# Designing a minibinder against a Ruminobacter RloB family protein

A helical phenylalanine marked the binding site on the target, an RloB family protein from Ruminobacter, and two helices of an 84-residue minibinder converged on its ring. No binding measurements entered this work, and every structure and outcome was predicted.

Target sequence: MYSFNTITSVPCFEYWFLLHFEYTTKSFHSASAVISDLKKHIPAYSKNNMRIFDTLNARLQIAIQNAEKANESAQKAGTDNPSTKVVDLVNYLLNLKK

Starting binder: SMTLQEKIEELSRKIEEETDFEKKMLLYTQLIIALILADDNEMLIETFKAAAREMMKEKFGLDVEVKVKIGKEGSLEMEITEIN

Backbone model:
């Protein structure tokens, strides 16, 4: 019997999106704080926007690198804010952790 | 031009047609990103199940049952159970 860890992003999925544009490990008190930072990179950020998909897709490798670094930092600090396990799913699917 | 929903449908069709396992997993990754952006939790759950099932079969030769739940703010819980 196999179990995987939960695939979470703290405080929200937008932290995963933010890591496509910058590396940060500052603590976020809310999803709104993350979205505010994300909008500095994508002022027209909204869900269900194809232009945002294209931008994120083009930056996937940067996001993977930043998320791995952020998760290592969170583990060393004994915290989960901020962190994202979406990168673990991406690495699992892409088999990048051979 | 192309809407996000149209891209989701395109990626779904490409996944069904793709025979190269690594290319198929890249398509799953792209579809998952699109579904998170689209906030389509129902399809996101089914996509995670399908991708995990295919990965476990290809990499480990295991037939598995996958349970997926999505909570608030991107909490996703996945449990994979080997079918005996």
């Amino acid at each position: 019997m196999y179990s995987f860890n939960t695939i979470t992003s703290v405080p929200c999925f937008e932290y995963w999106f933010l890591l496509h544009f910058e590396y940060t490990t500052k603590s976020f008190h809310s999803a709104s704080a993350v979205i505010s930072d994300l909008k500095k990179h994508i002022p027209a950020y909204s869900k269900n926007n194809m232009r945002i998909f294209d931008t994120l897709n083009a930056r996937l490798q940067i996001a993977i690198q930043n998320a791995e670094k952020a998760n290592e930092s969170a583990q060393k600090a004994g915290t989960d804010n901020p962190s994202t396990k979406v990168v673990d799913l991406v690495n699992y699917l892409l088999n990048l952790k051979k | 031009s192309m809407t996000l929903q149209e891209k989701i449908e395109e990626l779904s069709r490409k996944i069904e047609e793709e025979t190269d396992f690594e290319k198929k997993m890249l398509l799953y990754t792209q579809l998952i990103i699109a579904l998170i952006l689209a906030d389509d939790n129902e399809m996101l759950i089914e996509t995670f199940k399908a991708a995990a099932r295919e990965m476990m079969k290809e990499k480990f030769g295991l037939d598995v049952e996958v349970k997926v739940k999505i909570g608030k703010e991107g909490s996703l819980e996945m449990e994979i159970t080997e079918i005996n």

That residue, target Phe53, met binder Leu4, Lys7, Ile33, Ala34 and Leu37. Binder helices 2 and 3 covered a hydrophobic patch spanning target Leu89 to Leu94, while binder strand 2 paired with the target's N-terminal strand. Each mutant was built from and compared with the incumbent, the best design so far. All edits were to the binder.

## Helix 2 and the paired strand

Per the model, Ile33→Met in helix 2 with Met78→Ile in strand 2 moved binding upward, and this mutant became the incumbent. Ile33 had rested against target Phe53 and Leu60, whereas methionine only grazed target Trp16 and Phe53. Position 78 exchanged a marginal contact with target Phe4 for a backbone hydrogen bond to target Asn5. Binder Met25, Asp39 and Leu62 lost packing. The preference of β-branched isoleucine for strands may have improved pairing, but neither edit was tested alone.

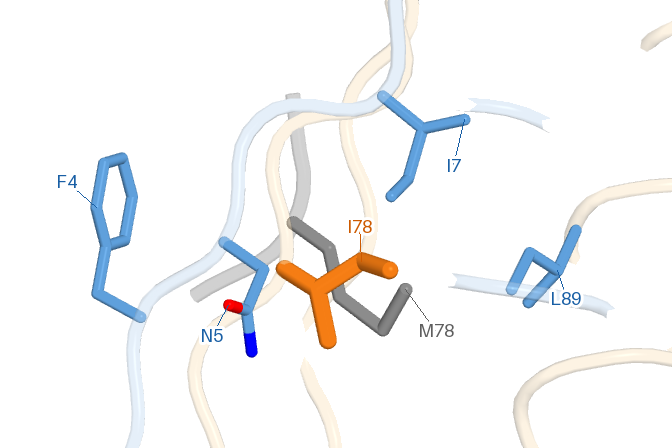
Met78→Ile near target Phe4, Asn5, Ile7 and Leu89, with the old side chain gray, the new one orange and target residues blue. Throughout, dashed lines are the polar contacts of just the one model drawn; the description keeps to bonds found in a majority of the models.

Incorporating Glu82→Gln in strand 2 did not appreciably alter predicted affinity, so the incumbent stood. Glutamine kept the backbone hydrogen bond to target Met1 and added packing and a side-chain hydrogen bond to its backbone. Such contacts at a chain terminus may have been worth little.

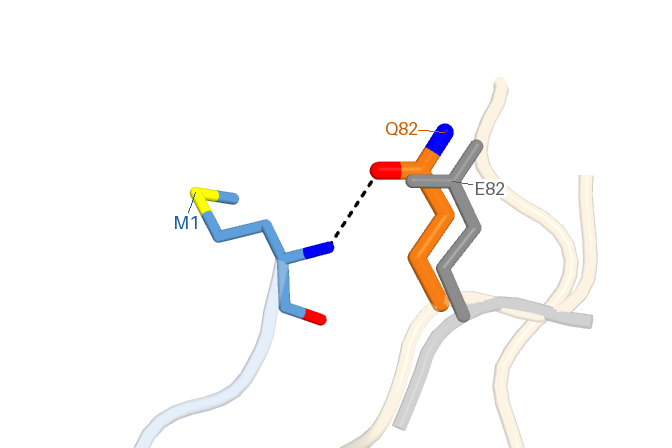
Glu82→Gln beside target Met1.

The strand edits Leu76→Ile and Ile78→Ala left the modelled interaction essentially alone and were dropped. Backbone hydrogen bonds to target Ile7 and Asn5 survived. Position 76 lost its packing against target Ile7, while binder Met25 regained target Leu93. Backbone pairing apparently mattered more here than side-chain bulk.

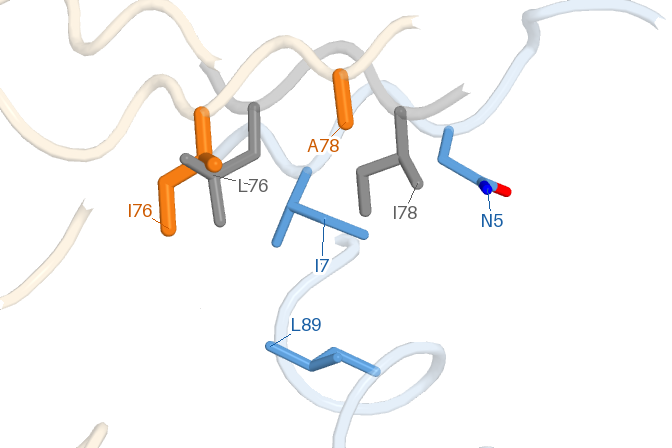
Leu76→Ile and Ile78→Ala with target Asn5, Ile7 and Leu89.

In silico, Met25→Leu in helix 2 with Glu79→Val in strand 2 lowered affinity, and both were discarded. Met25 had lightly touched target Leu93 and Leu94, and Glu79 had skimmed target Tyr2, Ser3 and Phe4. The mutant could not be placed reliably on the target, so contacts could not explain the loss or assign it to either edit.

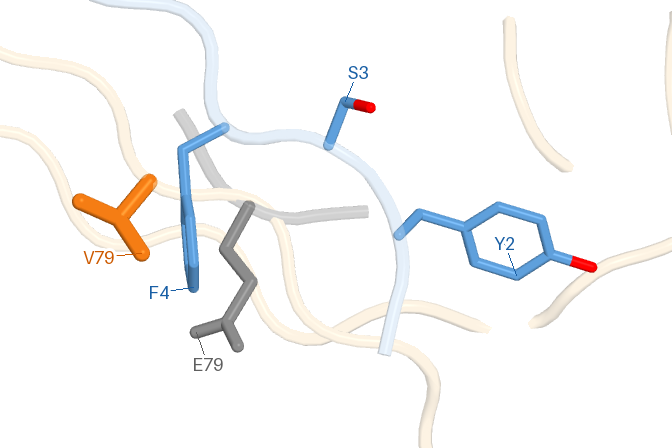
Glu79→Val with target Tyr2, Ser3 and Phe4.

After Met55→Val in helix 3, with Ile78→Tyr and Ile80→Met in strand 2, computed binding moved neither up nor down, and the incumbent remained. Valine kept target Tyr92 but lost target Asn95, and binder Met25 reached target Leu93. The large tyrosine ring lay against target Asn5 and Ile7, while position 80 lost its backbone hydrogen bond to target Ser3. Gains and losses may have cancelled.

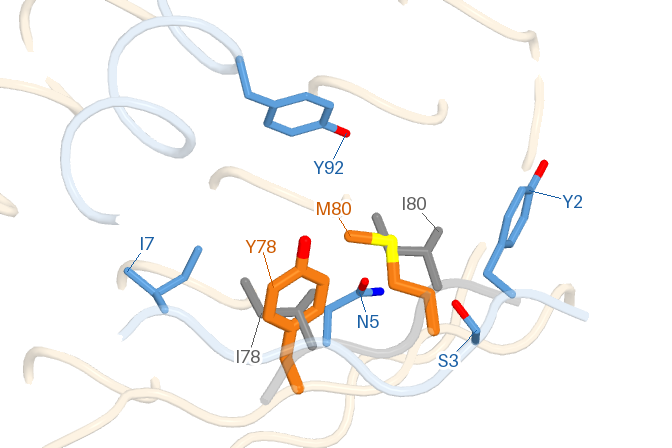
Ile78→Tyr and Ile80→Met with target Tyr2, Ser3, Asn5, Ile7 and Tyr92.

Introducing Thr29→Ile in helix 2 and Glu79→Asp in the strand left expected affinity about the same, and neither was kept. The more hydrophobic isoleucine added target Val90 and Leu93 to an existing contact with target Leu94. Aspartate settled against target Tyr2 and hydrogen-bonded to it. The contacts did not explain why no benefit followed.

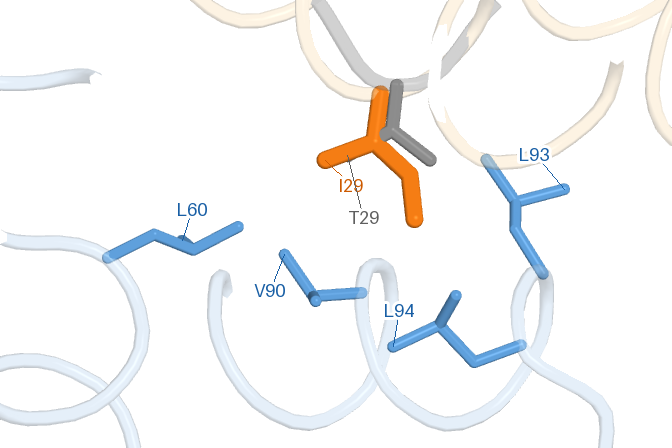
Thr29→Ile among target Leu60, Val90, Leu93 and Leu94.

Leu26→Ile and Met33→Ile in helix 2, with Ile78→Met in the strand, weakened the predicted interaction and were rejected. Position 26 stayed at the fringe of target Leu94. Ile33 recovered target Phe53 and Leu60, and binder Asp39 regained packing with target Lys47, but Met78 lost the backbone hydrogen bond to target Asn5. Two of these edits reversed the first mutant, again suggesting that Met33 with Ile78 suited the site better than the original pair.

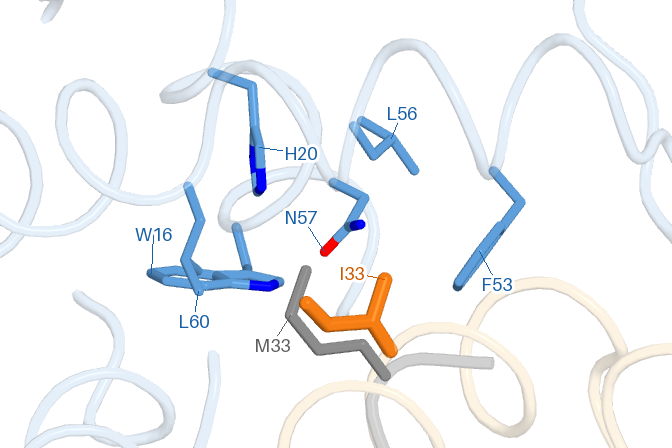
Met33→Ile with target Trp16, Phe53, Asn57 and Leu60.

Modelled binding held level after the loop edit Asp39→Gly with the strand edits Leu76→Ile and Ile78→Phe, leaving the incumbent in place. Glycine gave up the salt bridge to target Lys47, while Ile76 preserved its contacts with target Ile7. Phe78 added packing against target Asn5 and Ile7, as did binder Met25 against target Leu93. Either the salt bridge contributed little or the new packing offset its loss.

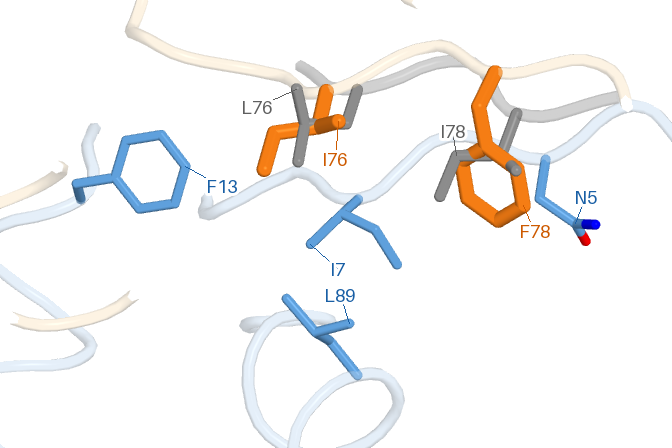
Ile78→Phe and Leu76→Ile with target Asn5, Ile7, Phe13 and Leu89.

## The hydrophobic patch and the strand's flanks

Incorporating Met55→Val alone in helix 3 boosted predicted affinity and gave a new incumbent. The shorter side chain again kept target Tyr92 and released target Asn95, while binder Met25 regained target Leu93. Compact valine may have let the helices seat better on the patch. By inference, the accompanying edits at 78 and 80 had earlier masked this benefit.

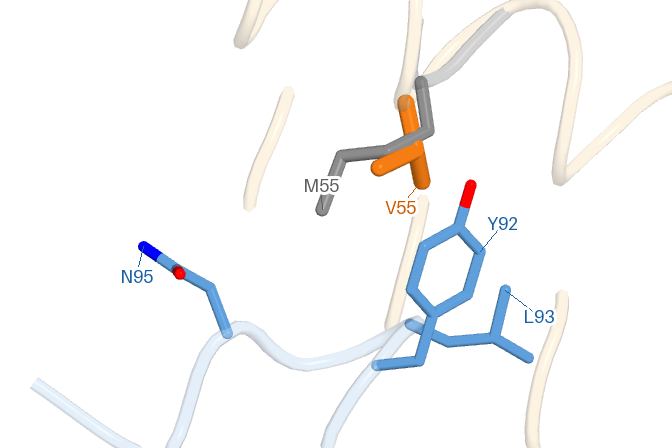
Met55→Val with target Tyr92, Leu93 and Asn95.

Glu73→Pro in a loop, with Leu76→Met and Glu79→Gly in strand 2, left the computed interaction much as it was, and none was retained. Neither residue at 73 engaged the target consistently, Met76 held target Ile7 as leucine had, and position 79 stayed peripheral. Binder Gly74 gained a backbone hydrogen bond to target Ser9 and binder Ile78 reached target Ile7, gains perhaps offset by placing flexible glycine in a strand.

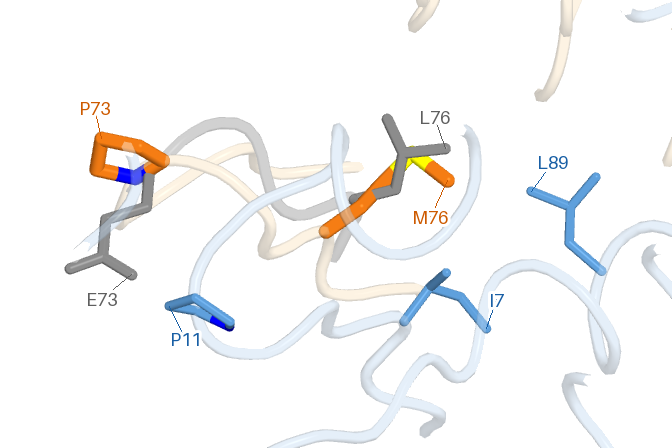
Leu76→Met and Glu73→Pro with target Ile7, Pro11 and Leu89.

In silico, Thr29→Met in helix 2 lowered affinity and was discarded. Both side chains contacted target Val90. Binder Gln30 lost target Asn57, although binder Met33, Asp39 and Ile78 gained contacts with target Phe53, Lys47 and Ile7, respectively. These shifts did not clearly explain the loss. Since isoleucine had been tolerated, the position may have preferred a shorter, β-branched side chain.

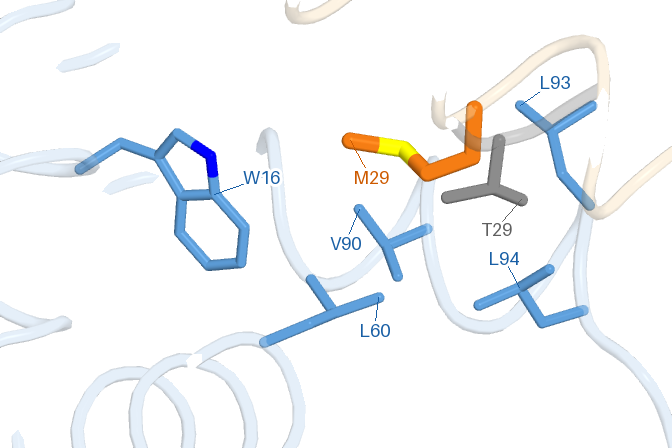
Thr29→Met among target Trp16, Leu60, Val90, Leu93 and Leu94.

Per the model, Leu26→Met in helix 2 moved binding in neither direction, and leucine stayed. Both residues leaned on target Leu94, apparently offering equivalent nonpolar surface.

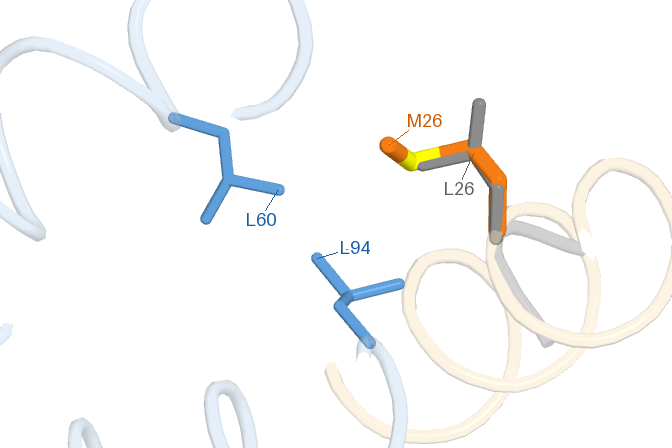
Leu26→Met with target Leu60 and Leu94.

Introducing Glu79→Leu in strand 2 did not noticeably change expected affinity, and it was set aside. Glancing contacts with target Met1 and Tyr2 became firmer packing against that methionine. As at position 82, extra contact with the target's terminus seemed to offer little.

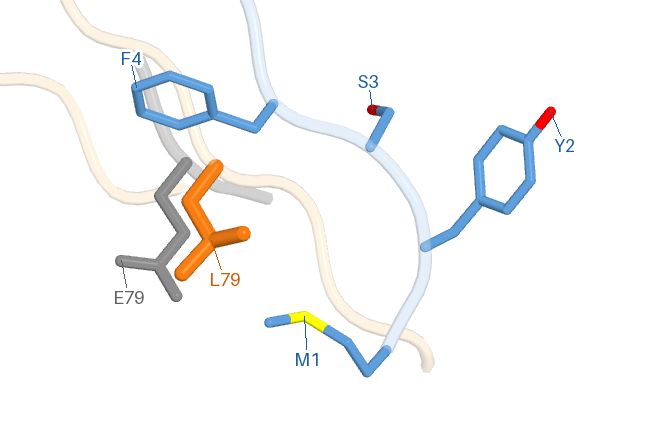
Glu79→Leu with target Met1, Tyr2, Ser3 and Phe4.

## Helices 2 and 3 and their neighbours

Leu26→Ile in helix 2 with Phe48→Met in helix 3 strengthened the modelled interaction, and both were carried forward. Position 26 loosened its contact with target Leu94, Met48 kept target Leu89, and binder Met33 gained target Phe53 and Asn57. Replacing a rigid ring with a flexible chain may have let the helices settle, although neither edit was isolated.

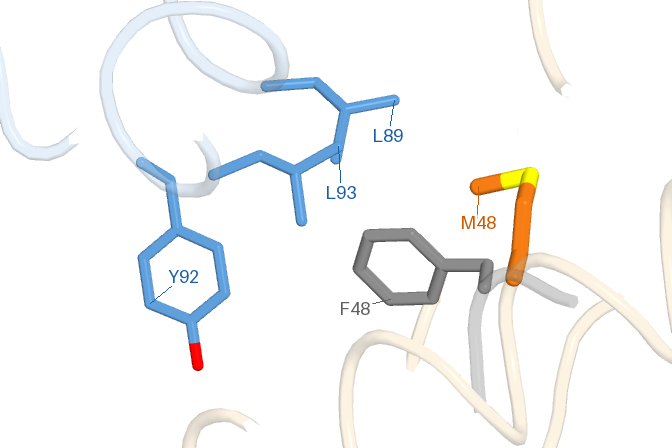
Phe48→Met with target Leu89, Tyr92 and Leu93.

In silico, Ile36→Leu in helix 2, Ala52→Leu in helix 3 and the loop edit Glu73→Arg together raised affinity, replacing the incumbent. Leu36 kept target Phe13 but lost target Phe17. The larger Leu52 reached target Tyr92, which alanine had only brushed, and Arg73 abandoned faint contacts with target Ser9, Pro11 and Cys12. Binder Thr29 gained target Leu94, while binder Met33 lost target Asn57. Better burial of the tyrosine was a plausible but unproven cause.

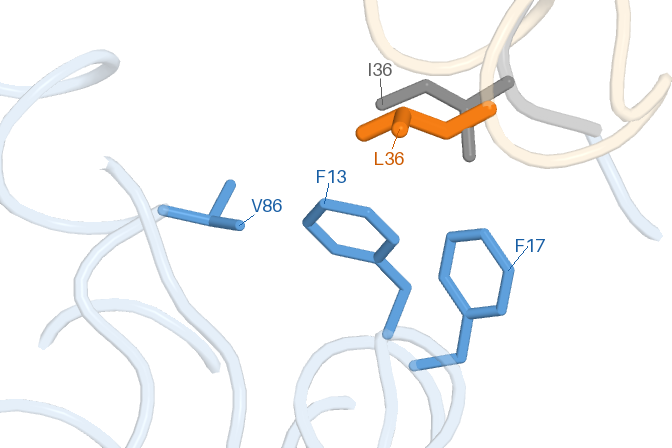
Ile36→Leu with target Phe13, Phe17 and Val86.

After Ala51→Val and Phe60→Glu in helix 3, with Ile78→Gln in strand 2, predicted binding moved upward, and all three were kept. Valine firmed up a marginal contact with target Leu93. Phe60 had skimmed target Tyr92, whereas glutamate, better suited to solvent, made no lasting contact. Gln78 traded packing with target Phe4 for target Asn5, kept the backbone pairing and hydrogen-bonded its amide to that asparagine's backbone. Binder Phe21, Ile32 and Met33 gained target Leu96, Leu89 and Val86, respectively, while binder Leu52 lost target Tyr92. Both polar and nonpolar changes could have contributed.

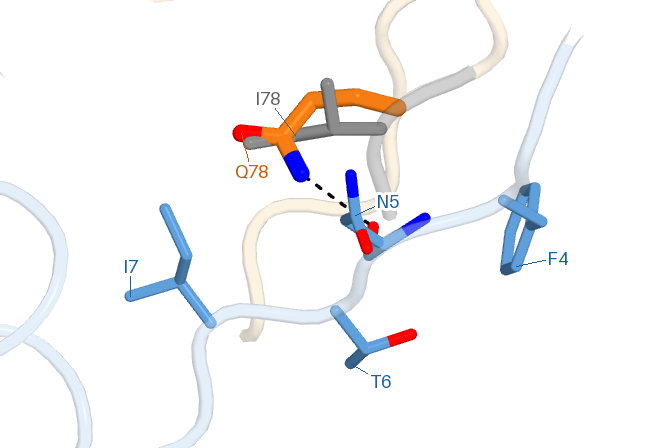
Ile78→Gln with target Phe4, Asn5, Thr6 and Ile7.

## The whole interface

This last mutant was the best overall. It was predicted to bind far better than the starting design, through a confidently modelled interface.

Final binder: SMTLQEKIEELSRKIEEETDFEKKMILYTQLIMALLLADDNEMLIETMKAVLREVMKEKEGLDVEVKVKIGKRGSLEQEITEIN

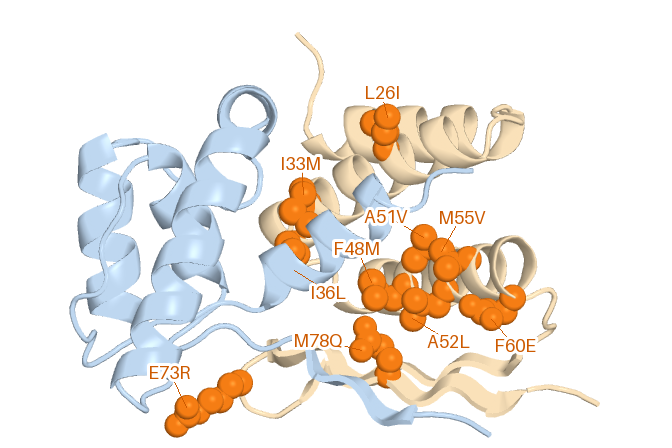
The final complex, with the target pale blue, the binder pale orange and side chains that differ from the start as orange spheres.

The predictions favored a hydrophobic helical face beside a paired strand. Binder Leu4, Lys7, Ala34 and Leu37, never edited, surrounded target Phe53, and binder Asp39 formed a possibly dispensable salt bridge with target Lys47. The target patch from Val86 to Leu96 was best served by flexible methionines at binder positions 25, 33 and 48 and compact β-branched residues at 29, 51 and 55, supported by binder Phe21 and Ile32. Of the retained edits, only Met55→Val was shown to help alone.

On the strand, the predictions favored backbone hydrogen bonds from binder positions 76, 78 and 80 to target Ile7, Asn5 and Tyr2. Position 76 accepted several nonpolar side chains, and 78 accepted many sizes, with glutamine adding a hydrogen bond. The predictions argued against methionine at 29, restoring Ile33 with Met78, and combining Leu25 with Val79, and they gave no clear reward for extra contacts at the target's N-terminus.